A nanobody against an Rdx family protein

An arginine on a helix near the target's C-terminus is the landmark of this site, with nonpolar side chains and several acidic residues nearby. The target is an Rdx family protein, and the binder is a nanobody (VHH). All structures here are computer predictions, and every outcome is read from the modelled interface, not from an experiment.

Target sequence: MARVEIEYCVPCGYRNRALQVAEGVLAGLETELDECRLTMGDHGVFVVRLDDEVVFDVSEDEFDVDAIVRTVRRAL

Starting nanobody: QVQLQESGGGLVQAGDSLRLSCAASGRTRFTTFMGWFRQAPGKEREFVAGINFIEDSTHYADFVKGRFTISRDNVKNTVYLQMNSLKPEDTAVYYCAARGGILDSWEVSRFKYWGQGTQVTVSS

Backbone model:
Amino acid sequence: MARVEIEYCVPCGYRNRALQVAEGVLAGLETELDECRLTMGDHGVFVVRLDDEVVFDVSEDEFDVDAIVRTVRRAL
Amino acid sequence: QVQLQESGGGLVQAGDSLRLSCAASGRTRFTTFMGWFRQAPGKEREFVAGINFIEDSTHYADFVKGRFTISRDNVKNTVYLQMNSLKPEDTAVYYCAARGGILDSWEVSRFKYWGQGTQVTVSS
Repeated sequence: MARVEIEYCVPCGYRNRALQVAEGVLAGLETELDECRLTMGDHGVFVVRLDDEVVFDVSEDEFDVDAIVRTVRRAL
Repeated sequence: QVQLQESGGGLVQAGDSLRLSCAASGRTRFTTFMGWFRQAPGKEREFVAGINFIEDSTHYADFVKGRFTISRDNVKNTVYLQMNSLKPEDTAVYYCAARGGILDSWEVSRFKYWGQGTQVTVSS
């Protein structure tokens, strides 16, 4: 099973970033996934996970939708 | 959790070649950067060469100057460092290292997984 989760801080205004990642993931990988989930969070969070493993964390990396999608594809 | 095992070190003469291998095991599908660092006695660990698996690109430290080549075997989950025209200054412990993430950075502090190191000694 392959499940993507995008957890984002609602009060931080990260919704558009979360939607960009979701669009990139679905456009490239939807036939290979069982789920792409948006999870509303807080306290500055922006994390993309594949099968519960972190592939992107805004606190440690630079936001880049194409690189995030490639990282997910590589990990499938 | 990723485990890294280096091999191929040894004692050679100046001008000789060596090939180092780093076999990766465990949850390797989340490693996006792998490479080699080295540490000579009394010096800080420094970057040698690495592979960015996201962009499928290679990086080399300036001191390499075309003498070393990094490569990989995806089937074996192994990264290689071909070291040619070795100099006494290349004497060091060579470490394999790996990390996740997407930022293209080769700072020592960003690497989470490390092998135990393999000694390379180049005599004149």

Residues are numbered sequentially along each chain, not by an antibody scheme. That arginine is the target's Arg74, and in the starting model the binder's CDR1 and CDR2 loops both touch it. CDR1 also reaches the strand residues Glu53 and Val55, CDR2 rests against Ala67 and Arg70 on the helix, and CDR3 meets Phe56 and the acidic loop around Asp61. Each step edits the template, meaning the best design so far, and is compared with it.

1. What happens when CDR3 takes G101H and L103I? The variant comes out behind in the prediction, and the template stays. The binder's Gly101 only grazes the target's Val55 and Asp61, while its Leu103 makes a backbone hydrogen bond to Asp61. The edited nanobody cannot be placed reliably, so its contacts are unknown. A histidine ring may not fit where glycine sits, or the beta-branched isoleucine may strain the loop.

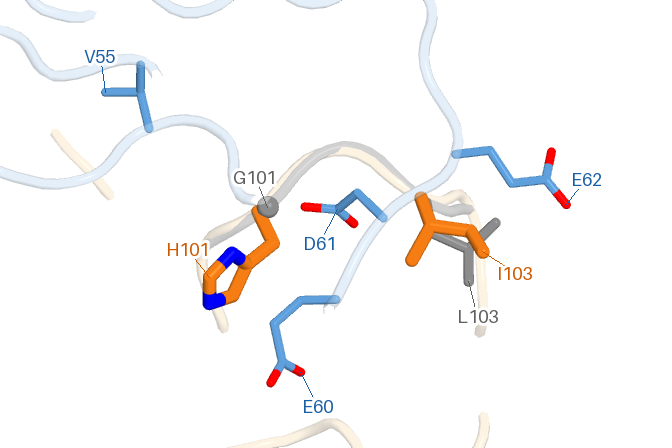
G101H and L103I near the target's Val55, Glu60, Asp61 and Glu62, with old side chains in gray, new ones in orange and target residues in blue. Dashes in these pictures mark polar contacts in a single prediction; the description keeps to bonds found in a majority of the models.

2. How does the design respond to R29K in CDR1 and E55Y in CDR2? The pair is predicted to boost binding greatly and becomes the template. The binder's Lys29 still rests on the target's Ala75, but lacks the arginine's salt bridge to Asp51 and hydrogen bond to the Ala75 backbone. Tyr55 trades the glutamate's salt bridge with the target's Arg70 for a hydrogen bond to Asp66 and packing on Ala67 and Arg70. In CDR3, Ile102 and Leu103 gain contact with the target's Asp64 and Glu62, respectively. Tyrosine plausibly suits this spot because its ring can cover the helix while its hydroxyl reaches an acid, though the edits share the credit.

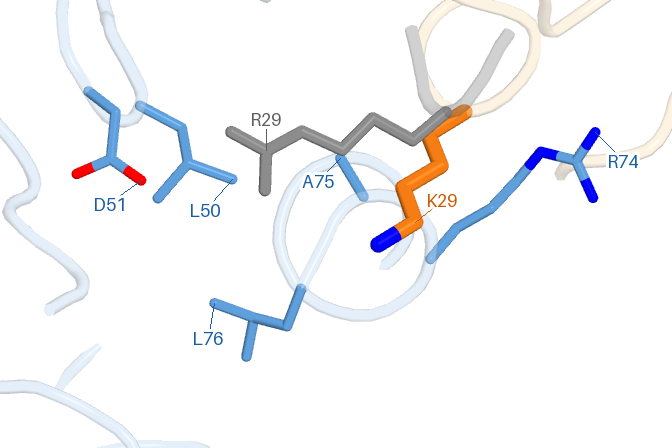
R29K beside the target's Leu50, Asp51, Arg74, Ala75 and Leu76.

3. What comes of I54L in CDR2 with I102V in CDR3? The predicted effect is positive, and both edits are carried forward. The binder's Leu54 keeps a backbone hydrogen bond to the target's Arg70 and packing against it, while shifting from Ala67 to Thr71. Val102 leaves the target's Asp64 and gains Ile68 and Thr71, retaining Phe56, Asp61 and Ala67. The shorter side chain may settle more closely into this largely nonpolar patch between strand and helix.

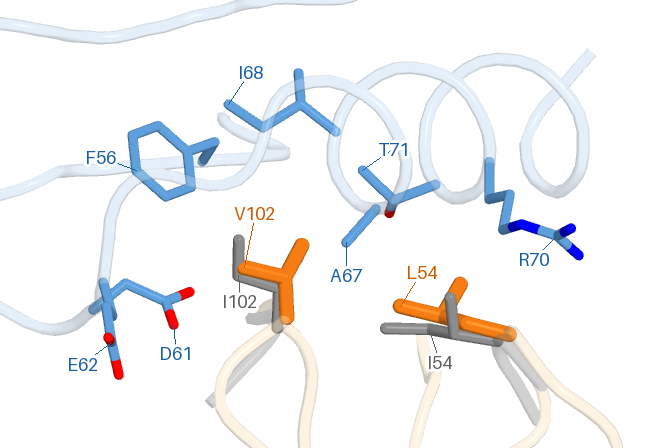
I54L and I102V among the target's Phe56, Asp61, Ala67, Ile68, Arg70 and Thr71.

4. Where do R27N in CDR1 and L54Y in CDR2 leave the design? It falls far behind in the prediction, and the template is kept. The binder's Arg27 packs on the target's Glu53 and forms a salt bridge with it, which a short, neutral asparagine cannot do. Leu54 lies against the target's Arg70 and Thr71, where a tyrosine ring may be too large. No trustworthy complex emerges to show which matters more.

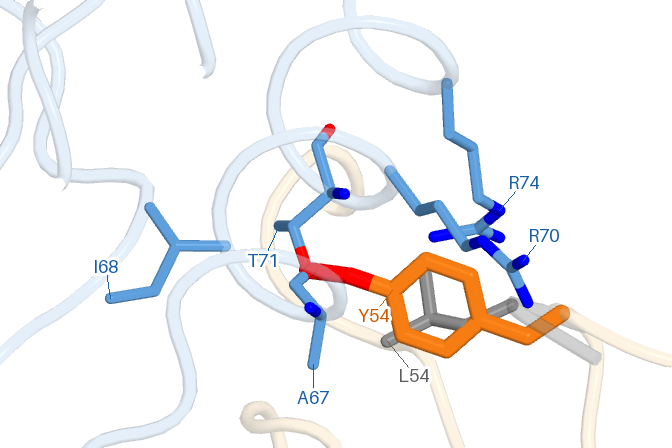
L54Y next to the target's Ala67, Ile68, Arg70, Thr71 and Arg74.

5. What do T31G in CDR1 and Y55F in CDR2 do together? They are expected to reduce affinity sharply, so neither is adopted. The binder's Thr31 bonds to the target's Arg74 through its backbone. Glycine could do the same, but may leave the loop too flexible. Phenylalanine lacks the hydroxyl that lets Tyr55 bond to the target's Asp66. Both explanations are inferences, since the variant has no dependable pose.

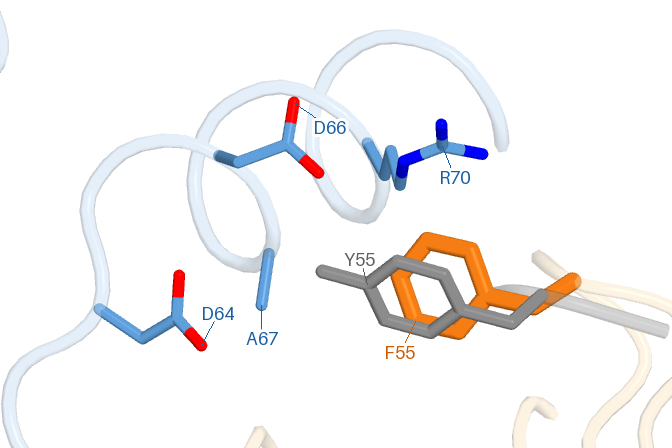
Y55F laid onto the template's pose, with the target's Asp64, Asp66, Ala67 and Arg70.

6. How do T31V in CDR1 and G101D in CDR3 fare? The predicted effect is strongly negative, and the template stands. Valine keeps the shape of the binder's Thr31, whose backbone bonds to the target's Arg74, but drops its hydroxyl. Aspartate replaces a glycine close to the target's Val55 and Asp61, so crowding and charge repulsion are both plausible. The model finds no convincing placement to confirm either.

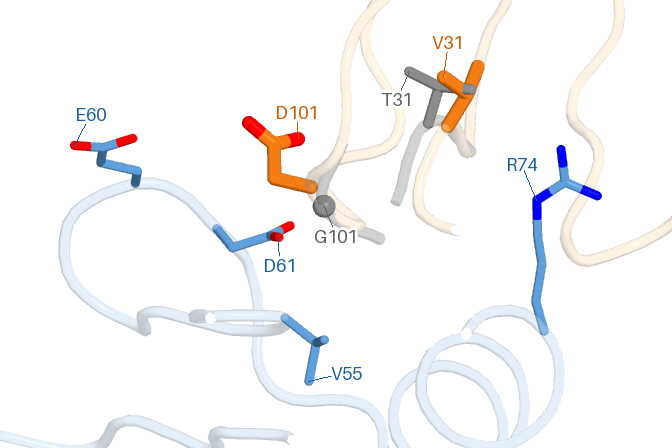
T31V and G101D laid onto the template's pose, near the target's Val55, Glu60, Asp61 and Arg74.

7. What follows from F53W and Y55M, both in CDR2? They are predicted to diminish binding severely and are dropped. In the template, the binder's Phe53 lies against the target's Arg74, a common pairing of ring and arginine, and Tyr55 engages Asp66 and Arg70. Tryptophan needs more room, and methionine offers neither ring nor hydroxyl. Where the variant would sit remains uncertain.

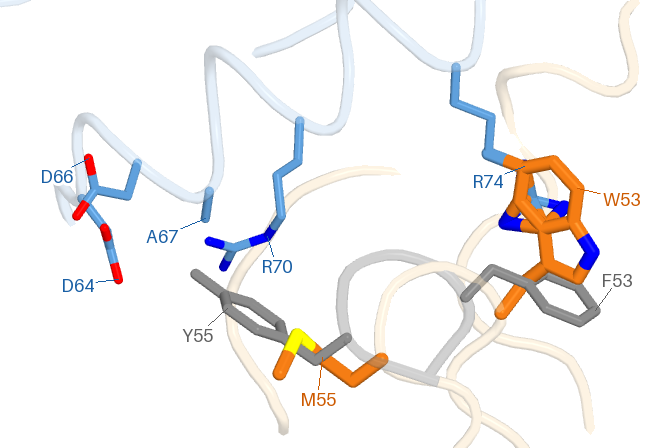
F53W and Y55M with the target's Asp64, Asp66, Ala67, Arg70 and Arg74.

8. What is the effect of F53Q in CDR2 plus V102K in CDR3? This variant comes out far behind in the prediction, leaving the template unchanged. Glutamine removes the binder's ring from the target's Arg74. Lysine puts a long, charged chain where Val102 nestles among the target's Phe56, Ala67, Ile68 and Thr71. Burying that charge is probably costly, but there is no reliable structure to inspect.

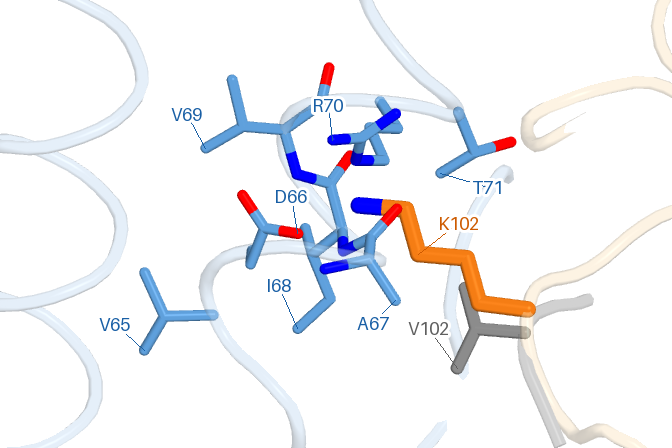
V102K laid onto the template's pose, beside the target's Ala67, Ile68, Arg70 and Thr71.

9. How does the CDR2 pair F53H and L54Y turn out? A large drop in affinity is expected, and the edits are set aside. Histidine is smaller and more polar than the binder's Phe53, which covers the target's Arg74, and tyrosine again replaces the leucine on Arg70 and Thr71. As in step 4, the pose is unresolved, which casts suspicion on the shared L54Y.

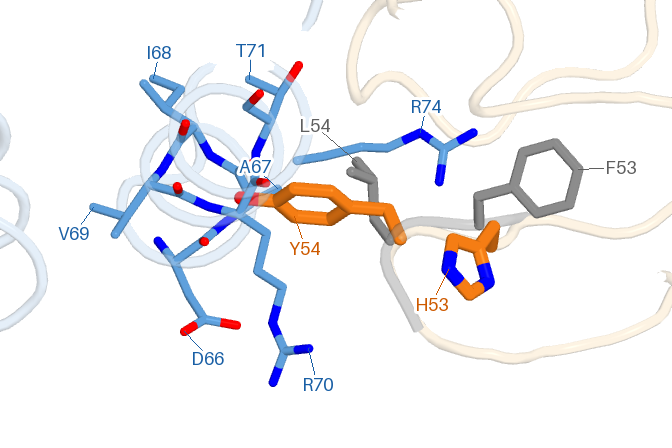
F53H and L54Y laid onto the template's pose, along the target's Ala67, Arg70, Thr71 and Arg74.

10. What do Y55R in CDR2 and L103F in CDR3 bring? Their predicted effect is heavily negative, so the template holds. The binder's Arg55 forms salt bridges with the target's Asp64 and Asp66, but loses the tyrosine's packing on Arg70 and brings a like charge close to it. Phe103 keeps the leucine's backbone bond to the target's Asp61 and its contact with Glu62. The visible change is at position 55, where the salt bridges apparently fail to repay the repulsion and lost packing.

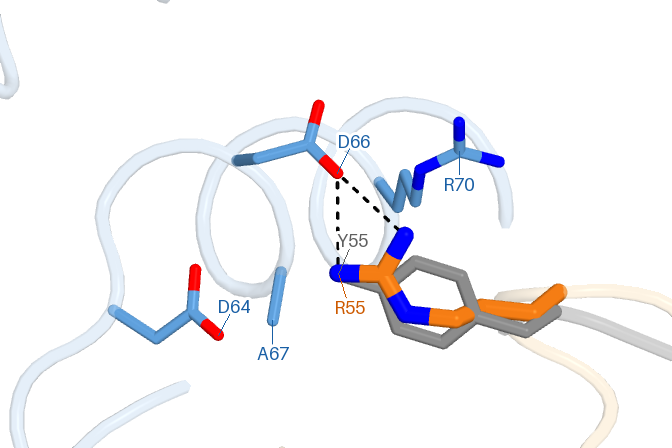
Y55R amid the target's Asp64, Asp66, Ala67 and Arg70.

11. What results from R27K in CDR1 and D104L in CDR3? The combination is expected to enhance affinity and becomes the new template. The binder's Lys27 preserves the arginine's packing and salt bridge with the target's Glu53. Nearby, the backbone of Thr28 now bonds to the target's Arg74, and Lys29 bonds to the backbone of Leu76. Position 104 has no lasting contact before or after. Removing its charge might help near an acidic target loop, but the contacts do not show which edit is responsible.

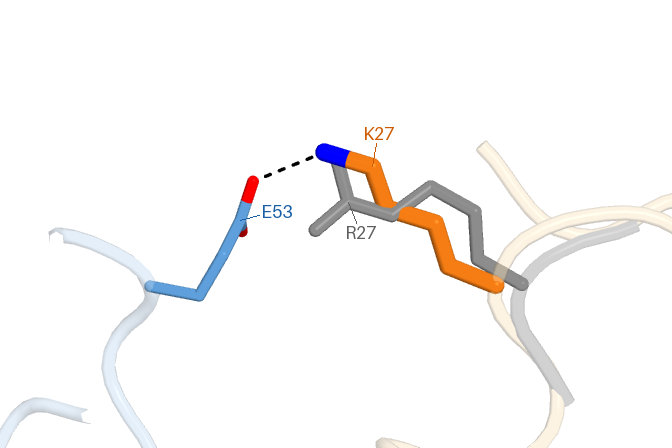
R27K beside the target's Glu53.

12. How does K27R in CDR1 perform alongside F53L in CDR2? The pair is predicted to diminish binding and is not kept. The binder's Arg27 retains the salt bridge to the target's Glu53 without the packing, and Leu53 still touches Arg74. However, the hydrogen bonds gained in step 11 vanish, and Val102 loses the target's Ile68. Small shifts in how the loops sit may be the cause.

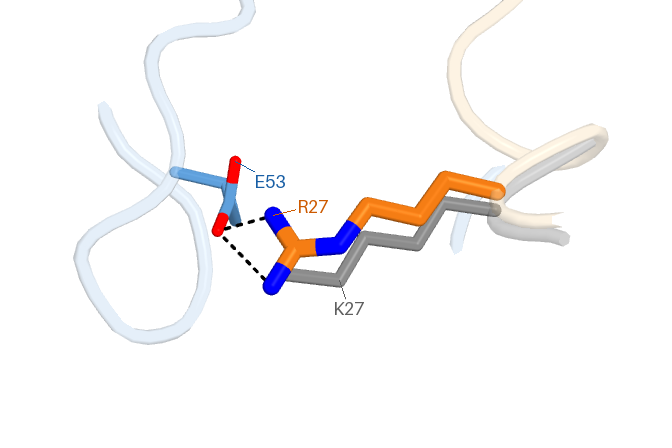
K27R beside the target's Glu53.

13. What happens with T28N in CDR1 and Y55F in CDR2? The design lands far behind in the prediction, and the template remains. The binder's Asn28 keeps the backbone bond to the target's Arg74 and adds packing there. Phe55 packs on the target's Asp66, Ala67 and Arg70 but cannot hydrogen-bond to Asp66. CDR1 also rearranges: Lys29 moves from the target's Ala75 and Leu76 to Glu53 and Val55, Phe30 leaves Glu53, and Thr31 gains a bond to Arg74. Together with step 5, this suggests that the tyrosine hydroxyl matters, though Y55F never appears alone.

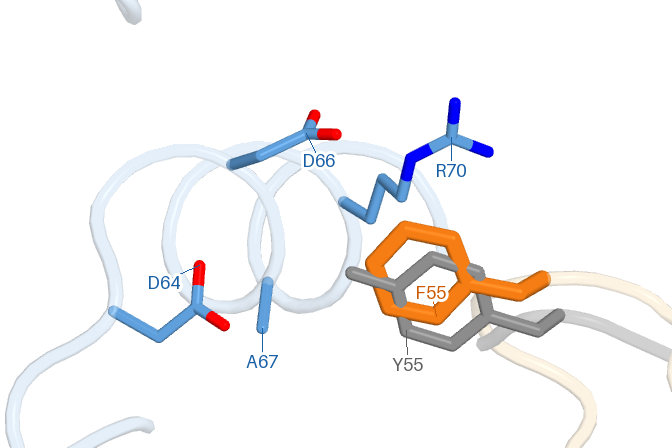
Y55F against the target's Asp64, Asp66, Ala67 and Arg70.

14. Where do K27H in CDR1 and L54W in CDR2 lead? They are expected to reduce affinity greatly, and both are discarded. Histidine, mostly neutral, is a poor substitute for the binder's Lys27 in the salt bridge with the target's Glu53. Tryptophan is much bulkier than the leucine on the target's Arg70 and Thr71. Either could explain why the model settles on no clear complex.

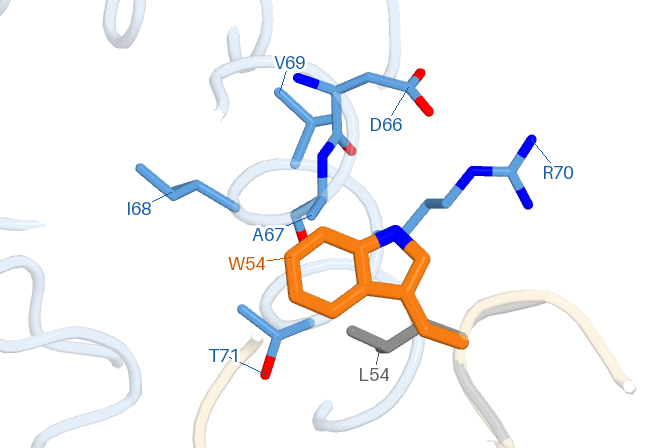
L54W laid onto the template's pose, near the target's Asp66, Ala67, Arg70 and Thr71.

15. What does L54Y in CDR2 do when paired with L103F in CDR3? The predicted effect is steeply negative, with no change of template. The binder's Leu54 sits on the target's Arg70 and Thr71, and its Leu103 meets Asp61 and Glu62, but their replacements cannot be located with confidence. Phe103 keeps its contacts in step 10, whereas every variant with Tyr54 or Trp54 lacks a reliable pose, so bulk at position 54 is the likelier cause.

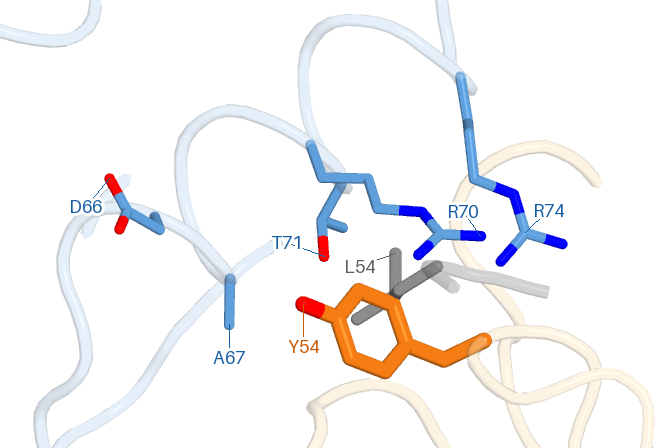
L54Y by the target's Asp66, Ala67, Arg70, Thr71 and Arg74.

16. How do T31N in CDR1 and F53L in CDR2 compare with the template? They come out behind in the prediction and are not carried forward. The binder's Asn31 and Leu53 keep their predecessors' contacts with the target's Arg74, while Thr32 gains the target's Thr71 and Leu54 gains Ala67. Yet Val102 loses Thr71, and the bonds from Thr28 to Arg74 and from Lys29 to Leu76 disappear. Those bonds also go in step 12, hinting that the ring of Phe53 helps hold the arrangement together.

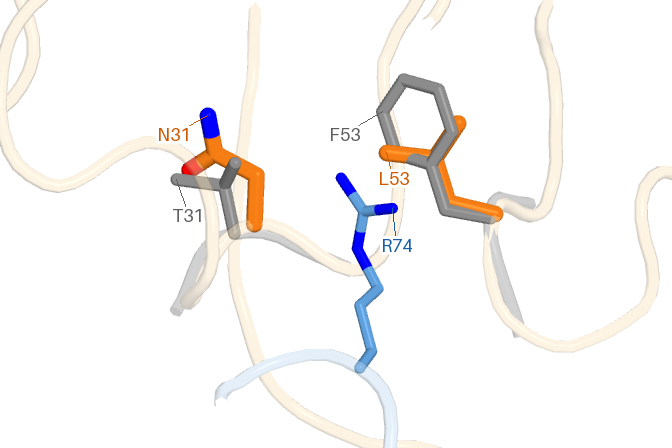
T31N and F53L around the target's Arg74.

The best design overall is the template from step 11, which carries R27K, R29K, I54L, E55Y, I102V and D104L. It comes out far ahead of the start in the prediction, with a confidently modelled interface.

Final nanobody: QVQLQESGGGLVQAGDSLRLSCAASGKTKFTTFMGWFRQAPGKEREFVAGINFLYDSTHYADFVKGRFTISRDNVKNTVYLQMNSLKPEDTAVYYCAARGGVLLSWEVSRFKYWGQGTQVTVSS

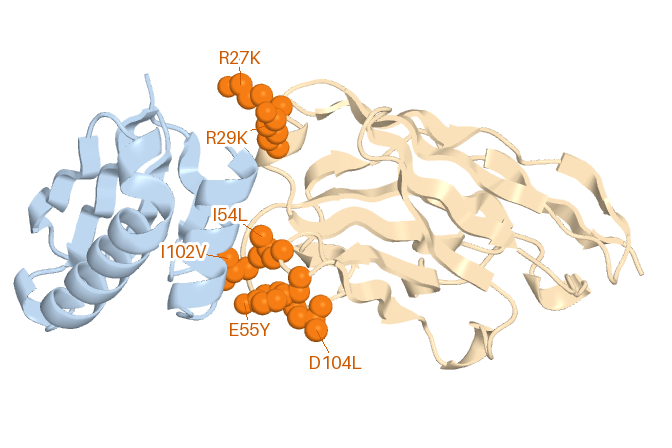
The final complex, with the target in pale blue, the binder in pale orange and side chains that differ from the start as orange spheres.

What does this target want from a binder? Because edits come in pairs, preferences at single positions are inferred. Around the target's Arg74, the predictions favor a phenylalanine at binder position 53 and threonines at 28 and 31 that bond through their backbones. Elsewhere in CDR1, they favor Lys27 opposite the target's Glu53, Lys29 by Ala75 and Leu76, and the unedited Phe30 over Val55 and Ala75. Along the helix, they favor an aliphatic leucine at binder position 54 and a tyrosine at 55, with its ring on the target's Arg70 and its hydroxyl toward Asp66. In CDR3, they favor glycine at 101, a small hydrophobe such as valine at 102 between the target's Phe56 and the helix, and backbone bonds from 102 and 103 to Asp61. Leucine at 104 accompanies a predicted gain without a steady contact.

The predictions weigh against large rings at binder position 54, losing the positive charge at 27, placing a charge at 101 or 102, and replacing Phe53 or Tyr55. They also caution against chasing salt bridges: the largest advance comes with giving some up, and adding them at position 55 accompanies a large predicted loss.